# Designing a minibinder for a DUF4428 domain-containing protein

The target is a bacterial DUF4428 domain-containing protein.

Target sequence: MKLFGKKEKKLCPICGKELKLFSSVAVDDGEICSDCEKMLRGKFNITEYWKQRWGTDGYDRADYVLKTKDPLKVMTVAEITEMVKSMKEEQAQIIEDVGSNYANVAKADNCFSIAPKATKVGLKRAKAYKNRFVATCQIITGEFAKDDTVTVTTNGENITTSILDVIECSNSSTFETMLEANMGKHKAGAKTSAWILLDLTEGVREGSLIQK

Starting binder: GSFQEIIEAMKQYFIQQINQDFEMIDQLDEIDAQLDEQIEQLDKEAEEDDEDSEDLERQFMKILWDKMDVANQKKALEDAIFDNARKVQALDRL

This is the structural model for those sequences.
């Protein structure tokens, strides 16, 4: 806002937060705050973009990260503002669509690989996990269970797959409490966290939506 | 020293933090590989015993629990690396 002038505190054009030396991120034609940058990491897959550029030689990795330009750094403030507006509108639409398009919605917070090299099959439950990705999810509405058919939406692209296992993990409790809640159970309900195993070897990442 | 020497010292401090975080990620990757080996050994045990006991499922669930902890720690380290990289880049703009 022009009312603050040159002598005023510098503000993030997206959220209005004060920009300080270590809480600002340069973009093509200005700066945004680090909180806005963090929000955009999932949209641009910035974490994965940087990881693809990490060298295999440990002493080069810091230099590589420091010199790599990511997609966010070539966007203008105006482009970023429009994208943030679009993301907020999309999220609001998902909330309004509860019960109309998809009664059951989960959002992936993280993904990790299970036994990518395992070639044998023995344990009933472990059998499903060989060379698969587990999504750590927040279940927003509804419930999810083993054998459900779901649509996974990542960056606007849809993949239809099935759920191979579900482990409810909303209790920030001990291993024993998690085990007791999940022995003989393969489902989790709304407002819980869950590990959802999808019949996919790729295509799931932070920010993916799992819907049915 | 000079202002430029102070800026360079601050940059080197954040670069050192980035390198330490990468080393910790390497250690976590070794732990994750060991957990994958444990799954393979557990799978062999299940074949030999011809028994999918509650004890074997318990052991598998413990491995999953530990792999989740590794994944969470790695994510936190990756975020710290990005944050420190942004700080170095901010110092470069001075």
């Amino acid at each position: 806002m022009k009312l603050f002038g040159k002598k005023e505190k510098k503000l993030c054009p997206i959220c209005g937060k004060e920009l300080k030396l270590f809480s600002s991120v340069a973009v093509d034609d200005g700066e945004i705050c680090s909180d806005c940058e963090k929000m955009l990491r999932g949209k641009f897959n910035i974490t994965e973009y940087w990881k693809q550029r990490w060298g295999t030689d440990g002493y080069d990795r810091a230099d590589y990260v420091l010199k790599t330009k990511d997609p966010l750094k070539v966007m203008t403030v105006a482009e970023i503002t429009e994208m943030v507006k679009s993301m907020k509108e999309e999220q609001a639409q998902i909330i309004e669509d509860v019960g109309s398009n998809y009664a059951n919605v989960a959002k992936a917070d993280n993904c990790f690989s299970i036994a990518p090299k395992a070639t044998k099959v023995g344990l009933k439950r472990a059998k499903a996990y060989k060379n698969r990705f587990v999504a750590t999810c927040q279940i927003i509405t509804g419930e999810f269970a083993k054998d459900d058919t779901v649509t996974v939406t990542t960056n606007g692209e849809n993949i239809t797959t099935s759920i191979l296992d579900v482990i409810e993990c909303s209790n920030s409790s001990t291993f024993e409490t998690m085990l007791e809640a999940n022995m003989g159970k393969h489902k989790a309900g709304a407002k819980t966290s869950a590990w959802i195993l999808l019949d996919l070897t790729e295509g799931v990442r932070e920010g993916s939506l799992i819907q049915k | 020293g000079s202002f430029q020497e102070i800026i360079e010292a601050m940059k080197q401090y954040f670069i050192q933090q980035i390198n330490q975080d990468f080393e910790m990620i390497d250690q976590l990757d070794e732990i994750d590989a060991q957990l994958d080996e444990q799954i393979e050994q557990l799978d062999k045990e299940a074949e030999e015993d011809d028994e999918d006991s509650e004890d074997l499922e318990r052991q598998f669930m413990k491995i999953l629990w530990d792999k989740m902890d590794v994944a969470n720690q790695k994510k936190a380290l990756e975020d710290a690396i990005f944050d420190n990289a942004r700080k170095v880049q901010a110092l470069d703009r001075l």

All structures and binding outcomes here are computed predictions, not laboratory measurements.

## 1. R58D+D83R+L94F

Problem: Does R58D+D83R+L94F improve binding?

Solution: No, predicted binding falls, so the starting design remains the parent sequence. In binder helix 2, Asp58 loses Arg58's salt bridge to target Glu176 and its packing against Phe175. Replacing Asp83 with arginine removes bridges to the target's positive Lys38 and Arg41. Terminal Phe94 keeps leucine's contact with target Leu21, making the charge reversals the likelier causes.

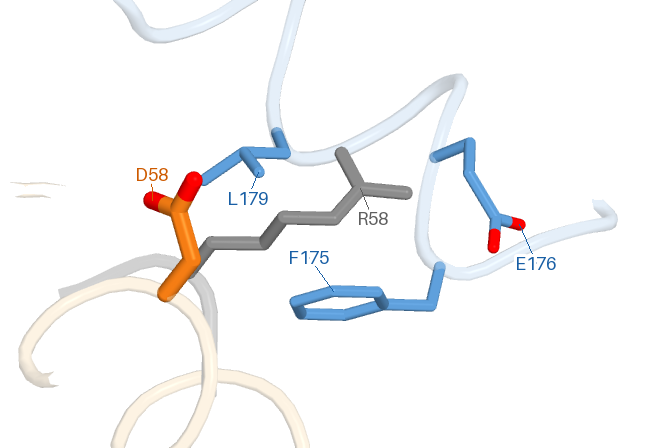
R58D beside target Phe175, Glu176 and Leu179, with the old side chain gray, the new one orange and target residues blue. Only one of the repeated predictions is pictured each time, with dashes for its possible hydrogen bonds; the discussion ignores those that don't recur across predictions.

## 2. M68R+R86E

Problem: Is M68R+R86E a gain, a loss or neutral for binding?

Solution: A predicted gain, and it becomes the parent sequence. In helix 2, Arg86 pairs with target Glu37 and Asp70 but sits near positive Lys73. Glu86 reverses this, bridging to the lysine while lying near both acids. Arg68 keeps methionine's packing against target Phe112 and Trp195 but loses Thr136. These mixed exchanges do not clearly explain the gain.

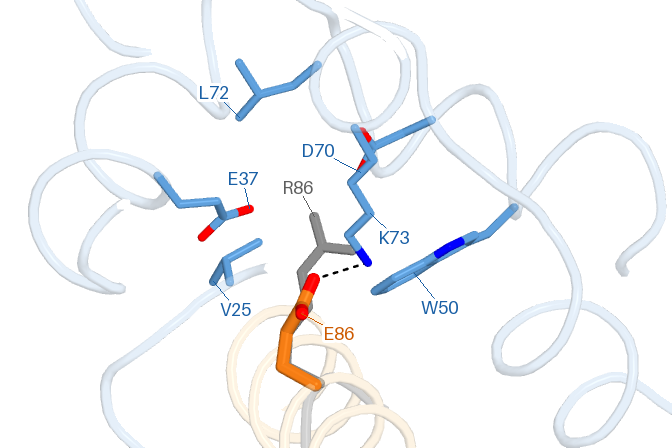
R86E among target Val25, Glu37, Asp70 and Lys73.

## 3. D26Q+E47W

Problem: Which binds more strongly, D26Q+E47W or the parent sequence?

Solution: The parent sequence is predicted to, and it stays. Neutral Gln26 in helix 1 loses aspartate's salt bridge to target Arg61, while loop residue 47 touches target Lys120 either way. The binder shifts, and helix 1 loses contacts with target Phe22, Ala62 and Leu66, suggesting that the bridge helps position it.

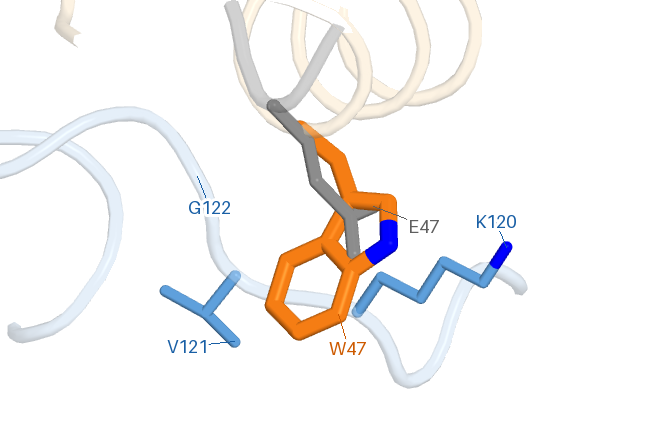
E47W near target Lys120, Val121 and Gly122.

## 4. Q89M+A90S

Problem: Does Q89M+A90S strengthen binding?

Solution: No, predicted binding stays about the same, and neither change is kept. Late in helix 2, Met89 gives up glutamine's hydrogen bonds to target Lys73 and the Leu66 backbone. Ser90 retains alanine's packing against target Leu21 and adds a hydrogen bond to its backbone, perhaps compensating.

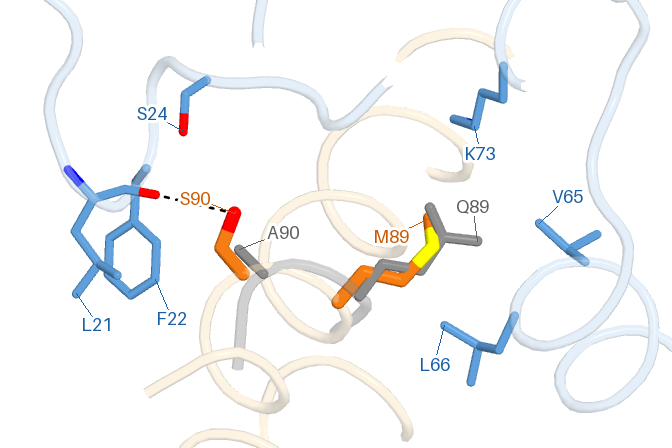
Q89M+A90S with target Leu21, Leu66 and Lys73.

## 5. F22Y+R58Y+K67I

Problem: How would you label F22Y+R58Y+K67I: gain, loss or neutral?

Solution: A large predicted loss, so it is discarded. In the parent sequence, helix 1's Phe22 lies against target Trp54, Arg61 and Val65. In helix 2, Arg58 touches target Leu179, while Lys67 rests on target Phe112 and Ile114 and hydrogen-bonds to the Ser113 backbone. Isoleucine's side chain cannot make that bond, but the variant cannot be placed reliably, leaving the cause uncertain.

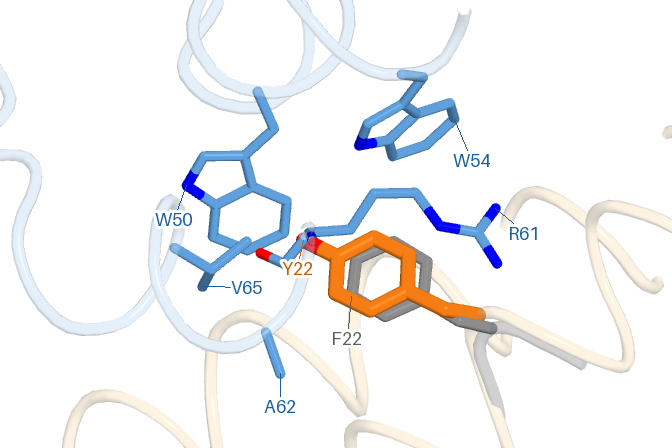
F22Y laid onto the earlier design's pose, near target Trp54, Arg61 and Val65.

## 6. R58K+F82H

Problem: How does R58K+F82H rank against the parent sequence?

Solution: Their predicted binding looks equivalent, and the parent sequence stays. Lys58 preserves arginine's charge and its contact with target Leu179. In helix 2, His82 keeps phenylalanine's packing against target Arg41, Ile46 and Trp50 and hydrogen-bonds to Glu37. A polar ring seems tolerated here.

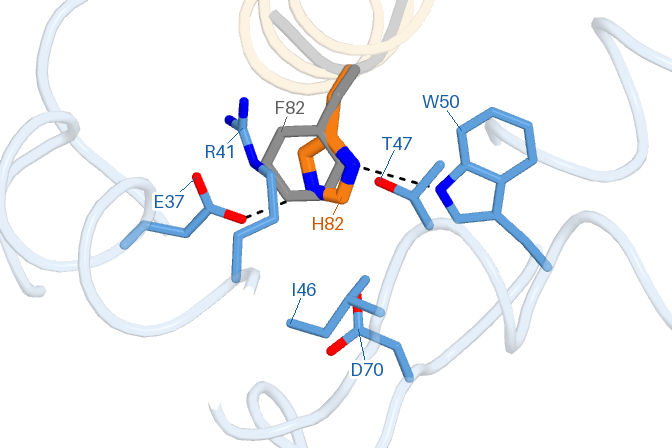
F82H among target Glu37, Arg41, Ile46 and Trp50.

## 7. L42M+F82S

Problem: Does L42M+F82S bind the target better?

Solution: No, it is predicted to bind worse and is dropped. Met42 in helix 1 loses leucine's contact with target Leu123. Small, polar Ser82 only grazes target Glu37, Arg41 and Trp50, which phenylalanine covers. Either loss of packing could be responsible.

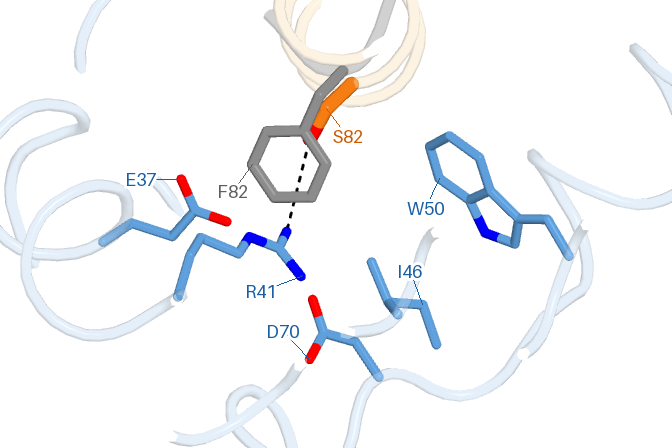
F82S beside target Glu37, Arg41 and Trp50.

## 8. R58M+F60W+L91M

Problem: Is R58M+F60W+L91M a gain, a loss or neutral?

Solution: Neutral in predicted binding, so these helix 2 changes are not kept. Met58 touches target Phe175 as well as Leu179. Trp60 retains phenylalanine's contact with target Tyr129, trading Ala126 for Ile114 and Arg125. Met91 meets target Phe22 as leucine does. Elsewhere, binder Asp43 gains contacts while Ile39 and Ala46 lose some, possibly evening things out.

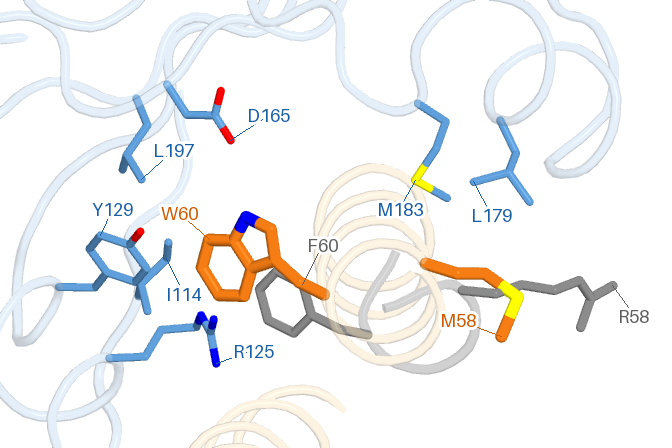
R58M+F60W with target Ile114, Arg125, Tyr129 and Leu179.

## 9. N19Y+F22L

Problem: Which binds more strongly, N19Y+F22L or the parent sequence?

Solution: Neither is predicted to be stronger, so the parent sequence stays. In helix 1, Tyr19 rests against target Ala62, which asparagine only brushes. Leu22 keeps contact with target Trp54 and Arg61, exchanging Val65 for Ala62. An aromatic ring at binder position 22 seems dispensable, at least alongside Tyr19.

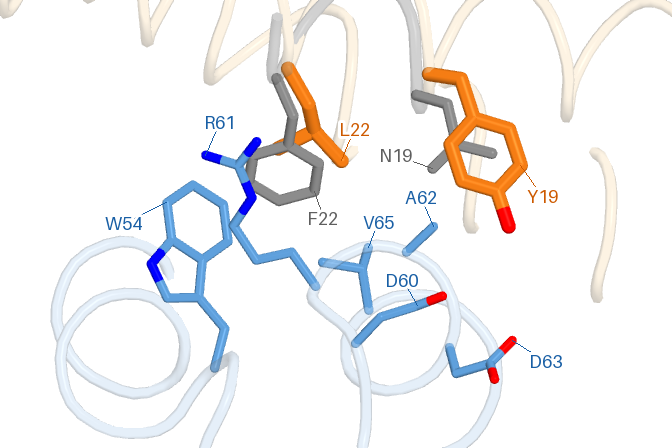
N19Y+F22L near target Trp54, Arg61, Ala62 and Val65.

## 10. K44D+E57D+F82L

Problem: Does K44D+E57D+F82L improve binding?

Solution: Yes, predicted binding rises, and this becomes the parent sequence. In helix 1, Lys44 has no stable partner, whereas negative Asp44 pairs with target Lys120. In helix 2, the shorter Asp57 preserves the bridge to target Arg125. Leu82 keeps packing against target Arg41 and Trp50 but releases Glu37 and Ile46. Binder Glu86 also gains a bridge to target Arg41. The new charge pairs may help, though no change is tested alone.

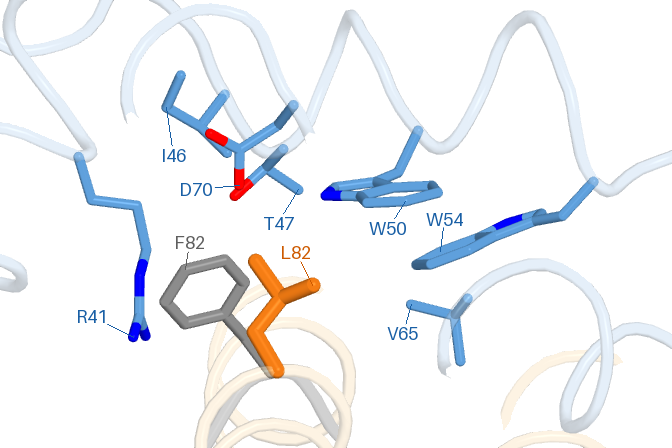
F82L beside target Arg41, Ile46 and Trp50.

## 11. D36E+D57N+D83E

Problem: Gain, loss or neutral: which describes D36E+D57N+D83E?

Solution: A large predicted loss, and it is set aside. Glu36 in helix 1 keeps aspartate's hydrogen bond to the target Ala115 backbone. Neutral Asn57 touches target Arg125 without the salt bridge, and Glu83 loses the bridges to target Lys38 and Arg41 despite keeping its charge. Binder Met61 also loses packing. The broken bridges probably matter, and length appears to count at position 83.

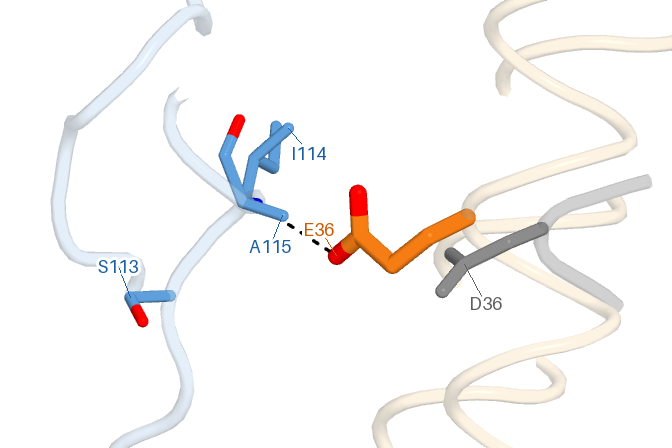
D36E near target Ser113, Ile114 and Ala115.

## 12. D83P+Q89R+R93Y

Problem: Where does D83P+Q89R+R93Y rank against the parent sequence?

Solution: The parent sequence is predicted to bind far more strongly and stays. Its Asp83 pairs with target Lys38 and Arg41, its Gln89 bonds to the target Leu66 backbone, and its Arg93 engages target Ser24, Ala26 and Glu31. The variant removes both salt-bridging charges, and proline may distort helix 2, but no dependable bound structure emerges to confirm either explanation.

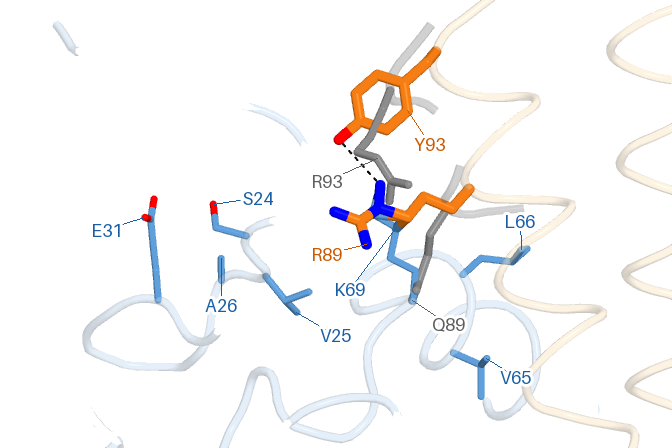
Q89R+R93Y with target Ser24, Ala26, Glu31 and Leu66.

## 13. F22Q+K67Q+E78Q

Problem: Does F22Q+K67Q+E78Q strengthen binding?

Solution: No, predicted binding is far worse, and it is discarded. Glutamine replaces a hydrophobic ring against target Trp54, the lysine lying along target Phe112 and Ile114, and the helix 2 glutamate paired with target Lys51. A neutral, polar side chain plausibly fills these roles poorly, although the variant's placement is too uncertain to read new contacts.

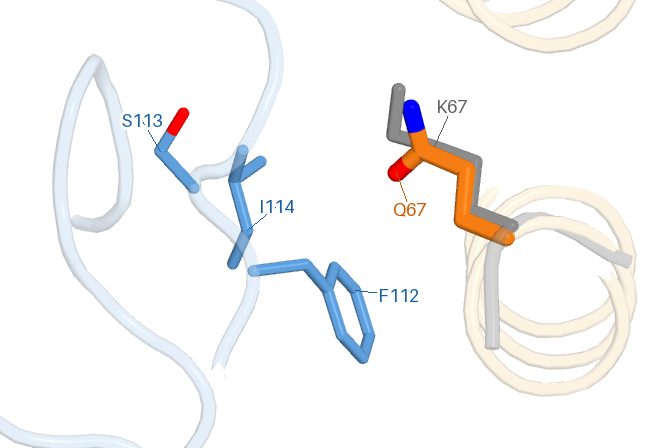
K67Q beside target Phe112, Ser113 and Ile114.

## 14. D57E+M61L+L82P

Problem: Is D57E+M61L+L82P a gain, a loss or neutral?

Solution: A predicted loss, so the parent sequence stays. Glu57 keeps the bridge to target Arg125. Branched Leu61 retains methionine's packing against target Ile167, Phe175 and Leu179 but misses Met178. Pro82 loses contact with target Arg41 and Trp50 and may bend helix 2, making it a likely contributor.

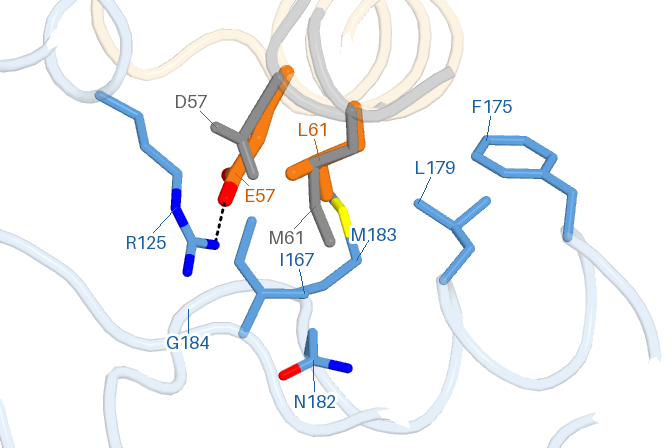
D57E+M61L near target Arg125, Ile167, Phe175 and Leu179, with the old binder laid onto the new pose.

## 15. D21N+D32N+Q89H

Problem: Which binds more strongly, D21N+D32N+Q89H or the parent sequence?

Solution: The variant is predicted to be stronger and is kept. Helix 1 positions 21 and 32 shed negative charge, with no lasting target contact before or after. His89 packs against target Leu66 in place of glutamine's hydrogen bond. Binder Ile18 and Ile81 gain contacts with target Leu66 and Val65, respectively, while binder Glu86 loses both its repulsive approach to target Glu37 and its bridge to Arg41. Better packing or altered overall charge could explain the gain.

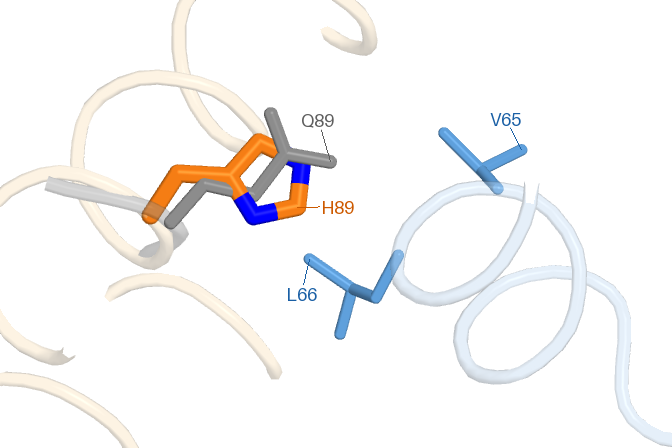
Q89H beside target Val65 and Leu66.

## What the target wants

The best design carries D21N+D32N+K44D+E57D+M68R+F82L+R86E+Q89H. It has a confidently modelled interface and is predicted to bind far better than the start.

Final binder: GSFQEIIEAMKQYFIQQINQNFEMIDQLDEINAQLDEQIEQLDDEAEEDDEDSEDLDRQFMKILWDKRDVANQKKALEDAILDNAEKVHALDRL

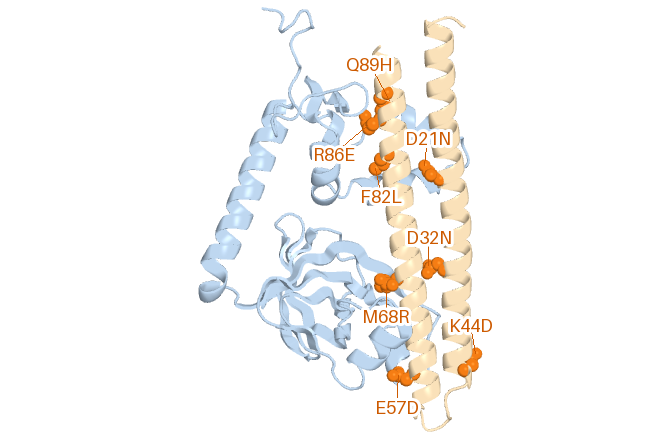
The final complex, with the target pale blue, the binder pale orange and side chains that differ from the start as orange spheres.

The predicted interface rests on hydrophobic packing: binder Phe60, Met61, Leu64 and Trp65 cover a target surface including Ile114, Tyr129, Phe175 and Trp195. The predictions also favor substantial side chains at binder position 22 (phenylalanine or leucine) and position 82 (leucine, phenylalanine or histidine), facing target Trp54 and Trp50, respectively.

Around this packing, they favor binder acids facing positive target residues: Asp26 with Arg61, aspartate or glutamate at 57 with Arg125, Glu78 with Lys51, Asp83 with Lys38 and Arg41, and Glu86 with Lys73. Binder Lys67 and Arg93 also appear worth keeping.

They disfavor neutralizing the acids at 26, 57 and 78, replacing Asp83 even with glutamate, shrinking position 82 to serine, or putting proline into helix 2. Because every variant combines changes, each of these preferences remains an inference.